Student: The target is a DUF3870 domain-containing protein from Bacillota: MRKVRDFGGDTVYFVSYAKLPSDISATYVHKVVGVGFLINVKTGIIEDVMVTLISDLCKDFLSYLIIGHNIENDGIDGIIEKIESRFFGYSQKAVIVATKGVYKRYLKWKEENQKY

The starting minibinder is: SPEEERLAESLVDYLFDQAAYHQRQGGTAGLLGIYLAIATINASMYDPDQRLSMAELIQVVEDFKRRYQ

The predicted pose of the binder on its target:
Amino acid sequence: MRKVRDFGGDTVYFVSYAKLPSDISATYVHKVVGVGFLINVKTGIIEDVMVTLISDLCKDFLSYLIIGHNIENDGIDGIIEKIESRFFGYSQKAVIVATKGVYKRYLKWKEENQKY
Amino acid sequence: SPEEERLAESLVDYLFDQAAYHQRQGGTAGLLGIYLAIATINASMYDPDQRLSMAELIQVVEDFKRRYQ
Repeated sequence: MRKVRDFGGDTVYFVSYAKLPSDISATYVHKVVGVGFLINVKTGIIEDVMVTLISDLCKDFLSYLIIGHNIENDGIDGIIEKIESRFFGYSQKAVIVATKGVYKRYLKWKEENQKY
Repeated sequence: SPEEERLAESLVDYLFDQAAYHQRQGGTAGLLGIYLAIATINASMYDPDQRLSMAELIQVVEDFKRRYQ
């Protein structure tokens, strides 16, 4: 049984999606990757990362590159640069697109929830 | 264009709301179509090689509605 993780009341989950390249055989049915961040919305720090890639190594390495980044202070350019320089392969562009989607969702959440 | 960007953002918001609605109804058949539509619009916003016109953006959502209603 997996232990229930204790997240603070300021942790919020944001997810978005991107297309993998379409030059794969017609027998390939799943062409979408999801990227999700757990963000402490008071500090802007990414506490955890989800990605719908099959490889545990890919998941772990992306988490290593991203966890701890302050998306409020620094935006996502630092994350994008790390992915561009250190995460090569078939899914690189899709991960970048989905990450930009997650950032947009975070910004809209803040606009709606930090008016005061 | 700013108009295309605002439309794309609004359509993504709509699609996330639709995903939440379908999850509450216990259905999963439409979720893959919704995620593909979101992914297609994200590509238009963030991949210069996959930009869509306003008409094409609207068509992405209309195609989803036709298939999964």

Tutor: Every structure and effect on binding here is a computed prediction, not a measurement.

Student: Would swapping the binder's Ala43 to Gly improve on the starting design?

Tutor: Yes, a predicted improvement, so it carries forward. Either residue, in the binder's second helix, only grazes target Val97. Binder Ala39 gains contact with target Val32, so losing the methyl group may let the helix settle closer.

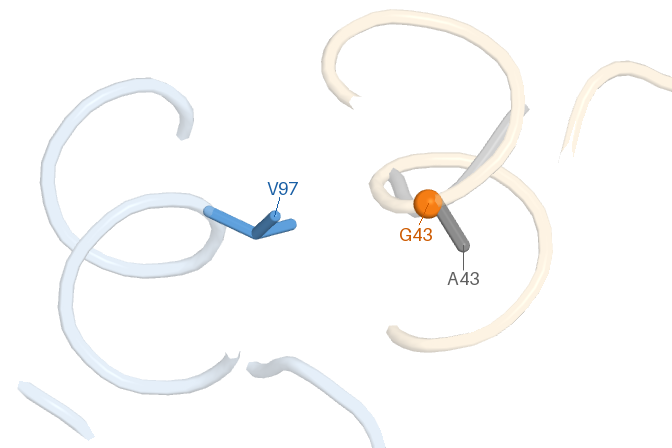
Ala43 to Gly near target Val97, with the old side chain gray, the new residue orange and the target blue. The close-ups each come from a single predicted structure, whose polar contacts are dashed; the discussion ignores those that don't recur across predictions.

Student: How does Phe16 to Asn rate as a swap?

Tutor: Most likely very harmful. From the binder's first helix, the ring rests against target Val15, Ser16, Tyr17 and Arg105. With Asn, no reliable bound arrangement emerges, probably because a small polar amide cannot cover that surface.

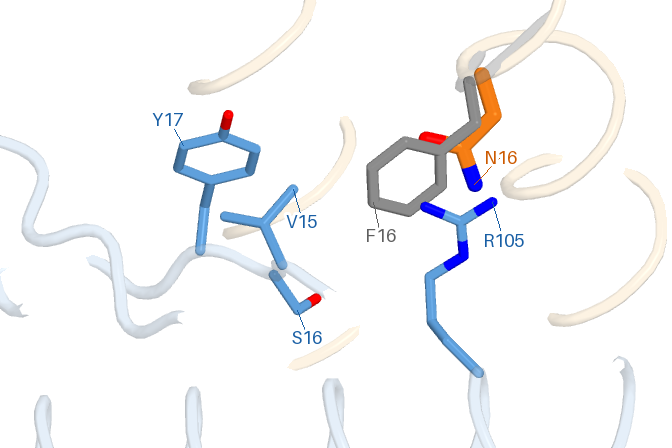
Phe16 to Asn, overlaid on the earlier pose, with target Val15, Ser16, Tyr17 and Arg105.

Student: Is Tyr46 to Phe likely to harm binding?

Tutor: No, it is predicted to be neutral, and Tyr stays. This second-helix ring keeps its contacts with target Val97 and Lys100 and adds Gly101 and Lys104, while binder Glu5 gains a salt bridge to target Lys104. The hydroxyl appears dispensable.

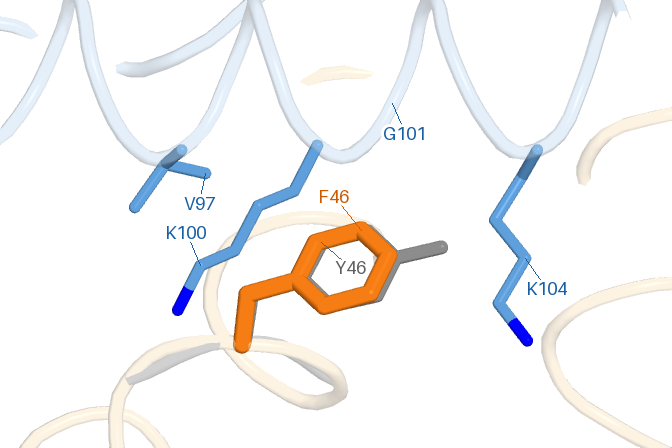
Tyr46 to Phe beside target Val97, Lys100, Gly101 and Lys104.

Student: Is Tyr46 to Gly an upgrade?

Tutor: No, a large predicted downgrade, with no dependable placement on the target. Gly leaves no side chain to lie against target Val97 and Lys100, and its flexibility may also loosen the helix.

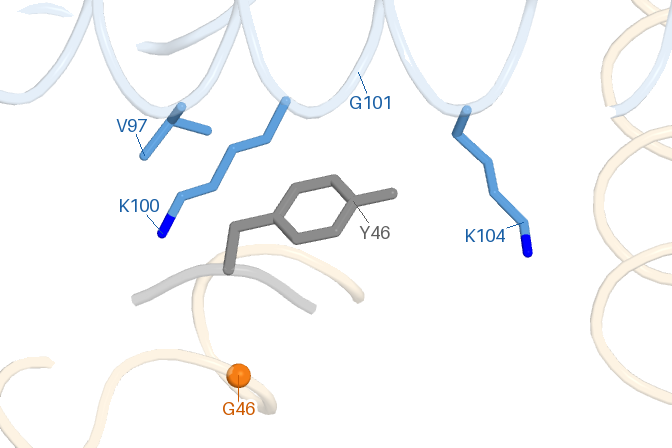
Tyr46 to Gly, overlaid on the earlier pose, with target Val97, Lys100, Gly101 and Lys104.

Student: What does Tyr46 to Asn do to binding?

Tutor: Predicted binding becomes far weaker, and the binder's position is again uncertain. Target Val97 and the hydrocarbon stem of Lys100 offer a greasy surface, which presumably suits a broad ring better than a short polar group.

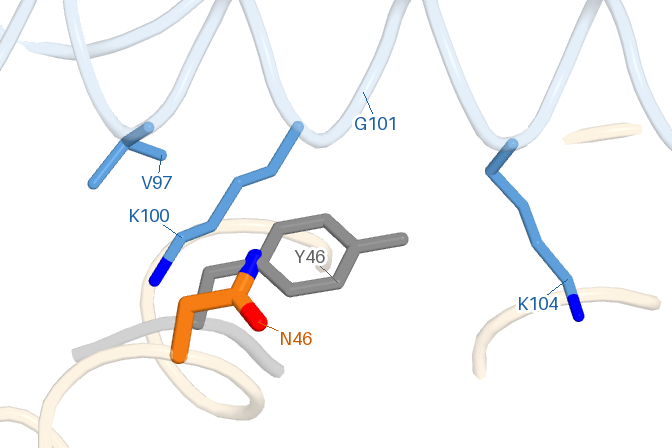
Tyr46 to Asn, overlaid on the earlier pose, with target Val97, Lys100, Gly101 and Lys104.

Student: Would the Ala39 to Val variant improve on the running best?

Tutor: No, a major predicted setback. Ala39, in the second helix, nestles against target Tyr17, Ala18, Lys19 and Val32. Val yields no convincing complex, suggesting that its branched side chain is too bulky for this close approach.

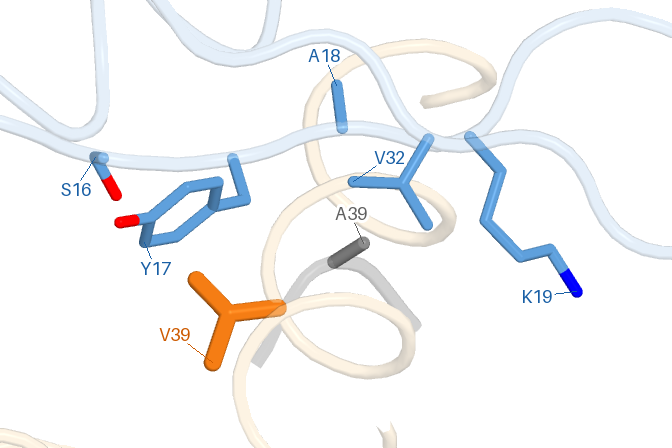
Ala39 to Val, overlaid on the earlier pose, with target Ser16, Tyr17, Ala18, Lys19 and Val32.

Student: How do Glu9 to Ile and Asn42 to Glu rate together?

Tutor: Very harmful, most likely. Ile9, in the first helix, still touches target Lys104 but loses the salt bridge. Glu42, in the second, keeps a hydrogen bond to target Ser16 but loses the one to Tyr17's backbone. Either loss could matter, and a new salt bridge from binder Asp13 to target Arg105 does not compensate.

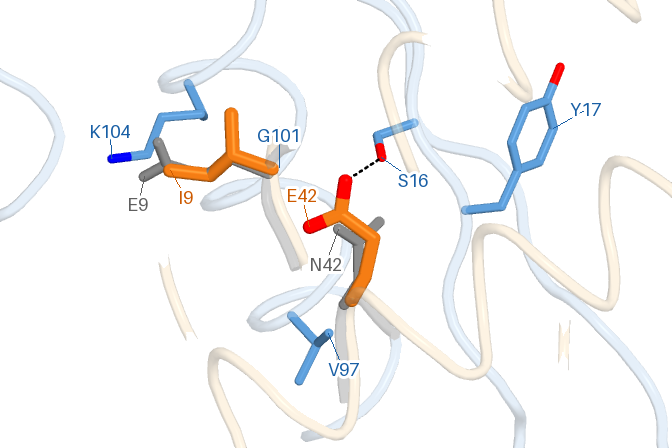
Glu9 to Ile and Asn42 to Glu, with target Ser16, Tyr17, Val97, Gly101 and Lys104.

Student: Is Ile34 to Ala an upgrade?

Tutor: Yes, a predicted upgrade, and it joins Gly43 in the running best. Neither side chain at this second-helix position steadily touches the target. Its binder neighbour Tyr35 gains a hydrogen bond to target Tyr17, though that need not be the cause. The benefit may be indirect, perhaps through alanine's preference for helices.

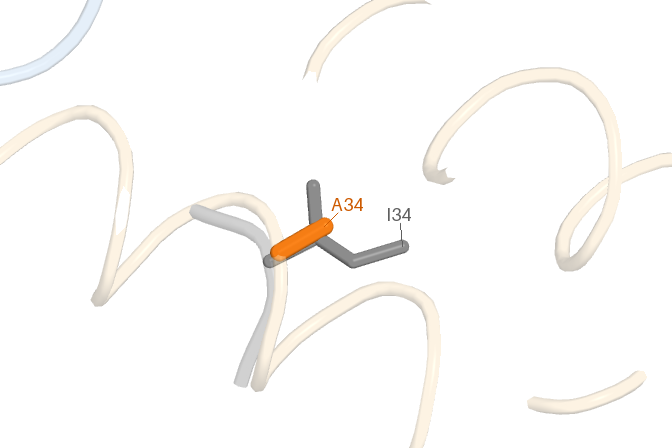
Ile34 to Ala, with no target residue near enough to draw.

Student: Is Asn42 to Tyr likely to hurt binding?

Tutor: Yes, it is predicted to hurt badly. The hydrogen bonds to target Ser16 and the Tyr17 backbone give way to packing against Ser16 and Gly101. Binder Phe16 also loses touch with target Ser16, although binder Asp13 pairs with target Arg105. A bulky ring seems a poor substitute for a compact amide that can both donate and accept hydrogen bonds.

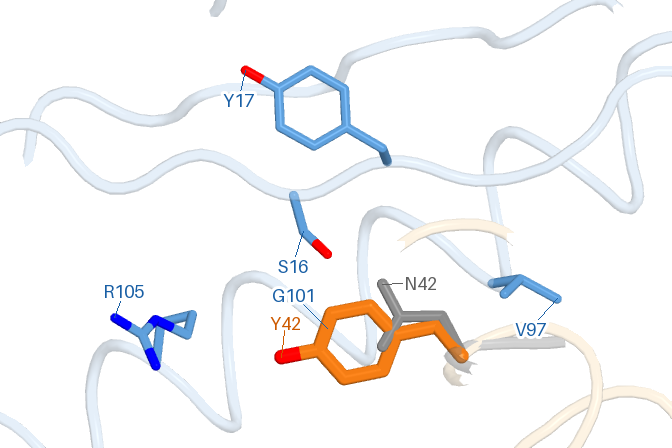
Asn42 to Tyr among target Ser16, Tyr17, Val97, Gly101 and Arg105.

Student: What consequence does Tyr35 to Phe have?

Tutor: Essentially none for predicted binding, so the running best stands. Phe still leans on target Tyr17 but cannot hydrogen-bond to it. Meanwhile, binder Asp13 and Leu32 gain contacts with target Arg105 and Tyr28, respectively. Either the hydrogen bond matters little or these gains offset it.

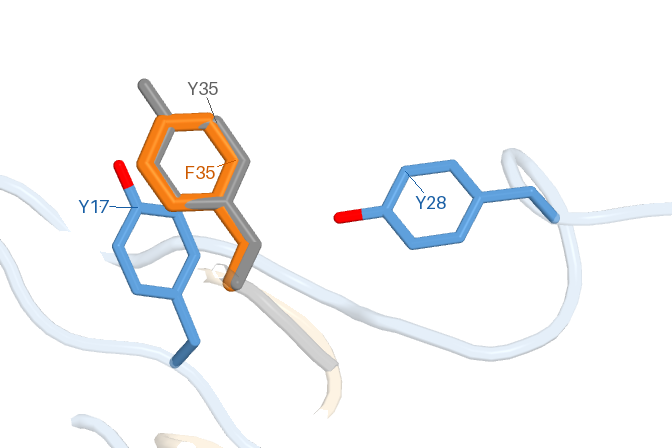
Tyr35 to Phe beside target Tyr17 and Tyr28.

Student: Would a variant with Phe16 to His and Leu32 to Glu improve on the running best?

Tutor: No, it is a predicted lateral move, and neither swap is kept. His16 holds on to target Tyr17 and Arg105 but loses Val15 and Ser16, and binder Tyr35 loses its hydrogen bond to target Tyr17. Position 32, in the second helix, makes no lasting target contact either way.

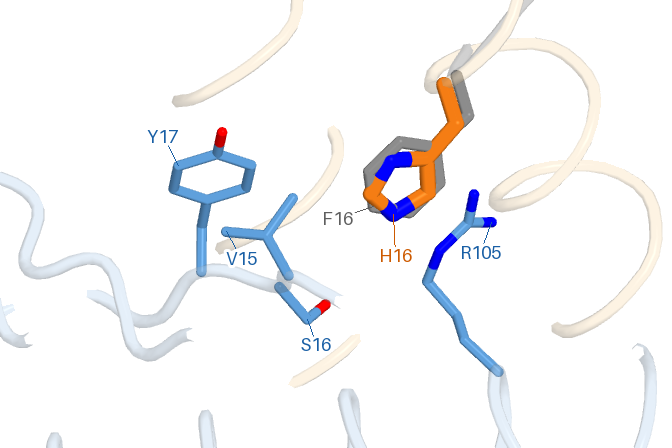
Phe16 to His in the paired variant, with target Val15, Ser16, Tyr17 and Arg105.

Student: How does Phe16 to His rate alone?

Tutor: Harmful, most likely. The smaller, more polar ring again loses target Val15 and Ser16. That apparently outweighs its new hydrogen bond to target Arg105 and a salt bridge between binder Asp49 and target Lys93. By comparison, Leu32 to Glu seems to offset this cost in the paired variant, though the contacts do not show how.

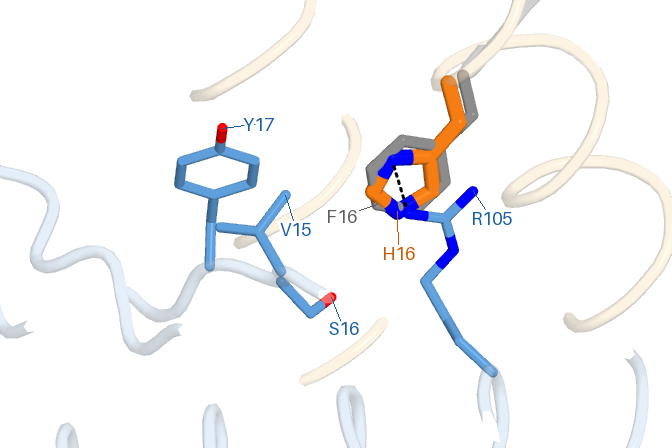
Phe16 to His alone, with target Val15, Ser16, Tyr17 and Arg105.

Student: With Ala34 now in the binder, is Ala39 to Val likely to be harmful?

Tutor: Yes, severe harm is predicted again. Alanine's fit against target Tyr17, Ala18, Lys19 and Val32 gives way to an uncertain docking, so the space probably remains too tight.

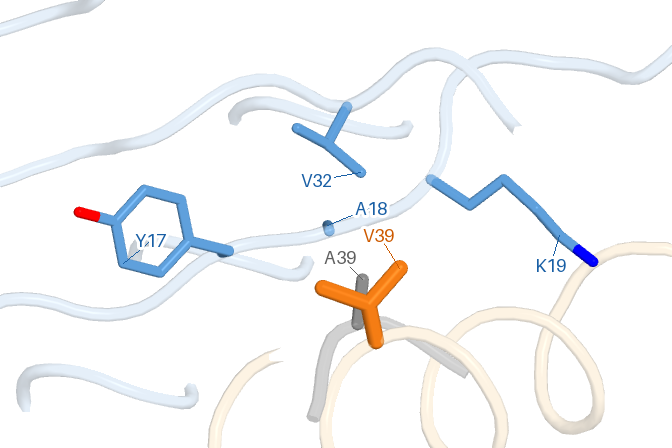
Ala39 to Val with target Tyr17, Ala18, Lys19 and Val32.

Student: Is Glu9 to Asp together with Tyr35 to Gln an upgrade?

Tutor: Yes, a predicted upgrade, and both swaps carry forward. The shorter Asp9 keeps the salt bridge to target Lys104 while shedding the packing, and Gln35 preserves both packing and hydrogen bonding with target Tyr17. Binder Asp13 gains a salt bridge to target Arg105, but that also appears in variants that fare no better. Neither swap can be credited alone.

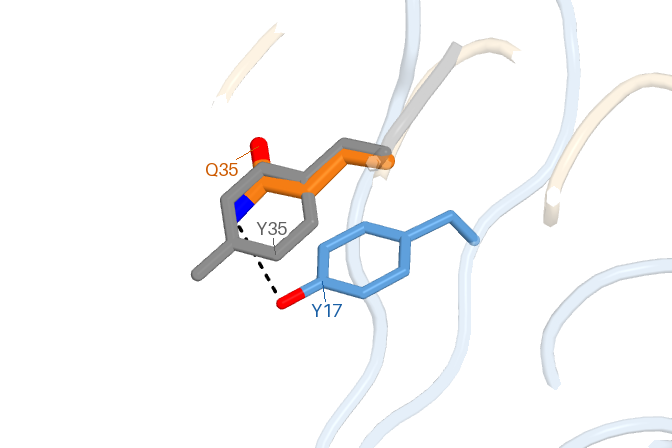
Tyr35 to Gln beside target Tyr17.

Student: What does Asp13 to Trp do to binding?

Tutor: It is expected to become far weaker. Asp13, in the first helix, forms salt bridges with target Arg105 and Lys108, whereas Trp leaves no trustworthy bound structure. A large neutral ring probably suits these positive charges poorly.

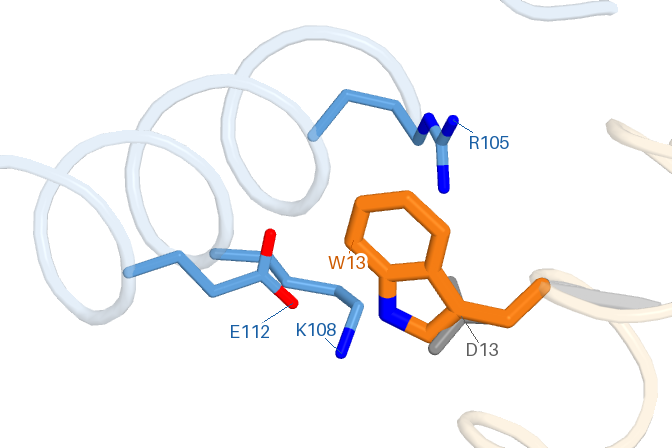
Asp13 to Trp, overlaid on the earlier pose, with target Arg105, Lys108 and Glu112.

Student: Would Gly27 to Asp plus Tyr46 to Phe improve on the running best?

Tutor: No, the predicted change is lateral, and neither is kept. Binder position 27 lies in a loop, without steady target contact before or after. Phe46 again adds target Gly101 and Lys104 to Val97 and Lys100, with no evident benefit.

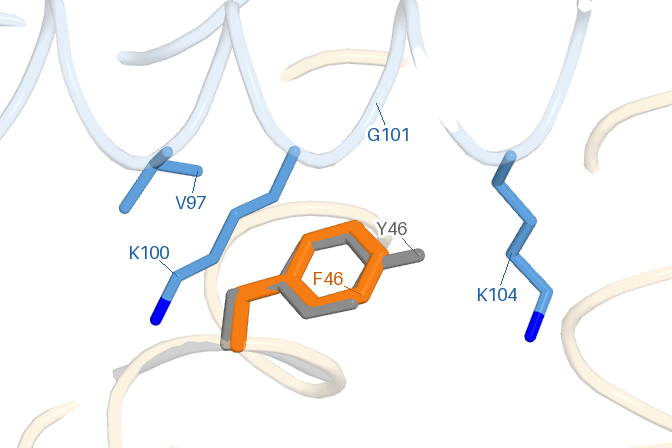
Tyr46 to Phe in the paired variant, with target Val97, Lys100, Gly101 and Lys104.

Student: Which design comes out best overall?

Tutor: The one combining Ala43 to Gly, Ile34 to Ala, Glu9 to Asp and Tyr35 to Gln. Its predicted binding is far better than the starting design's, and its interface is modelled with confidence.

Its sequence is: SPEEERLADSLVDYLFDQAAYHQRQGGTAGLLGAQLAIATINGSMYDPDQRLSMAELIQVVEDFKRRYQ

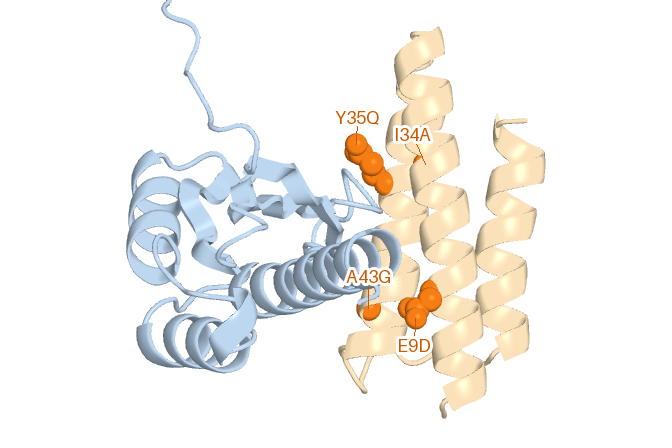
The final complex, with the target pale blue, the binder pale orange and side chains that differ from the start as orange spheres.

Student: What does this target want from a binder?

Tutor: The predictions favor aromatic rings at binder positions 16 and 46: Phe16 against target Val15, Ser16, Tyr17 and Arg105, and Tyr or Phe at 46 against target Val97 and Lys100. They favor small residues on the second helix, with Ala at 34 and 39 and Gly at 43, plus Asn42 for hydrogen bonds to target Ser16 and the Tyr17 backbone.

On the first helix, they favor acids facing the target's positive charges: binder Glu5 and Asp9 toward target Lys104, and binder Asp13 toward target Arg105 and Lys108. Binder position 35 is more forgiving, with Tyr, Phe and Gln all lying against target Tyr17.

They argue against small or more polar replacements for the rings at 16 and 46, extra bulk at 39, giving up the amide at 42, and trading the acid at 13 for a large neutral ring.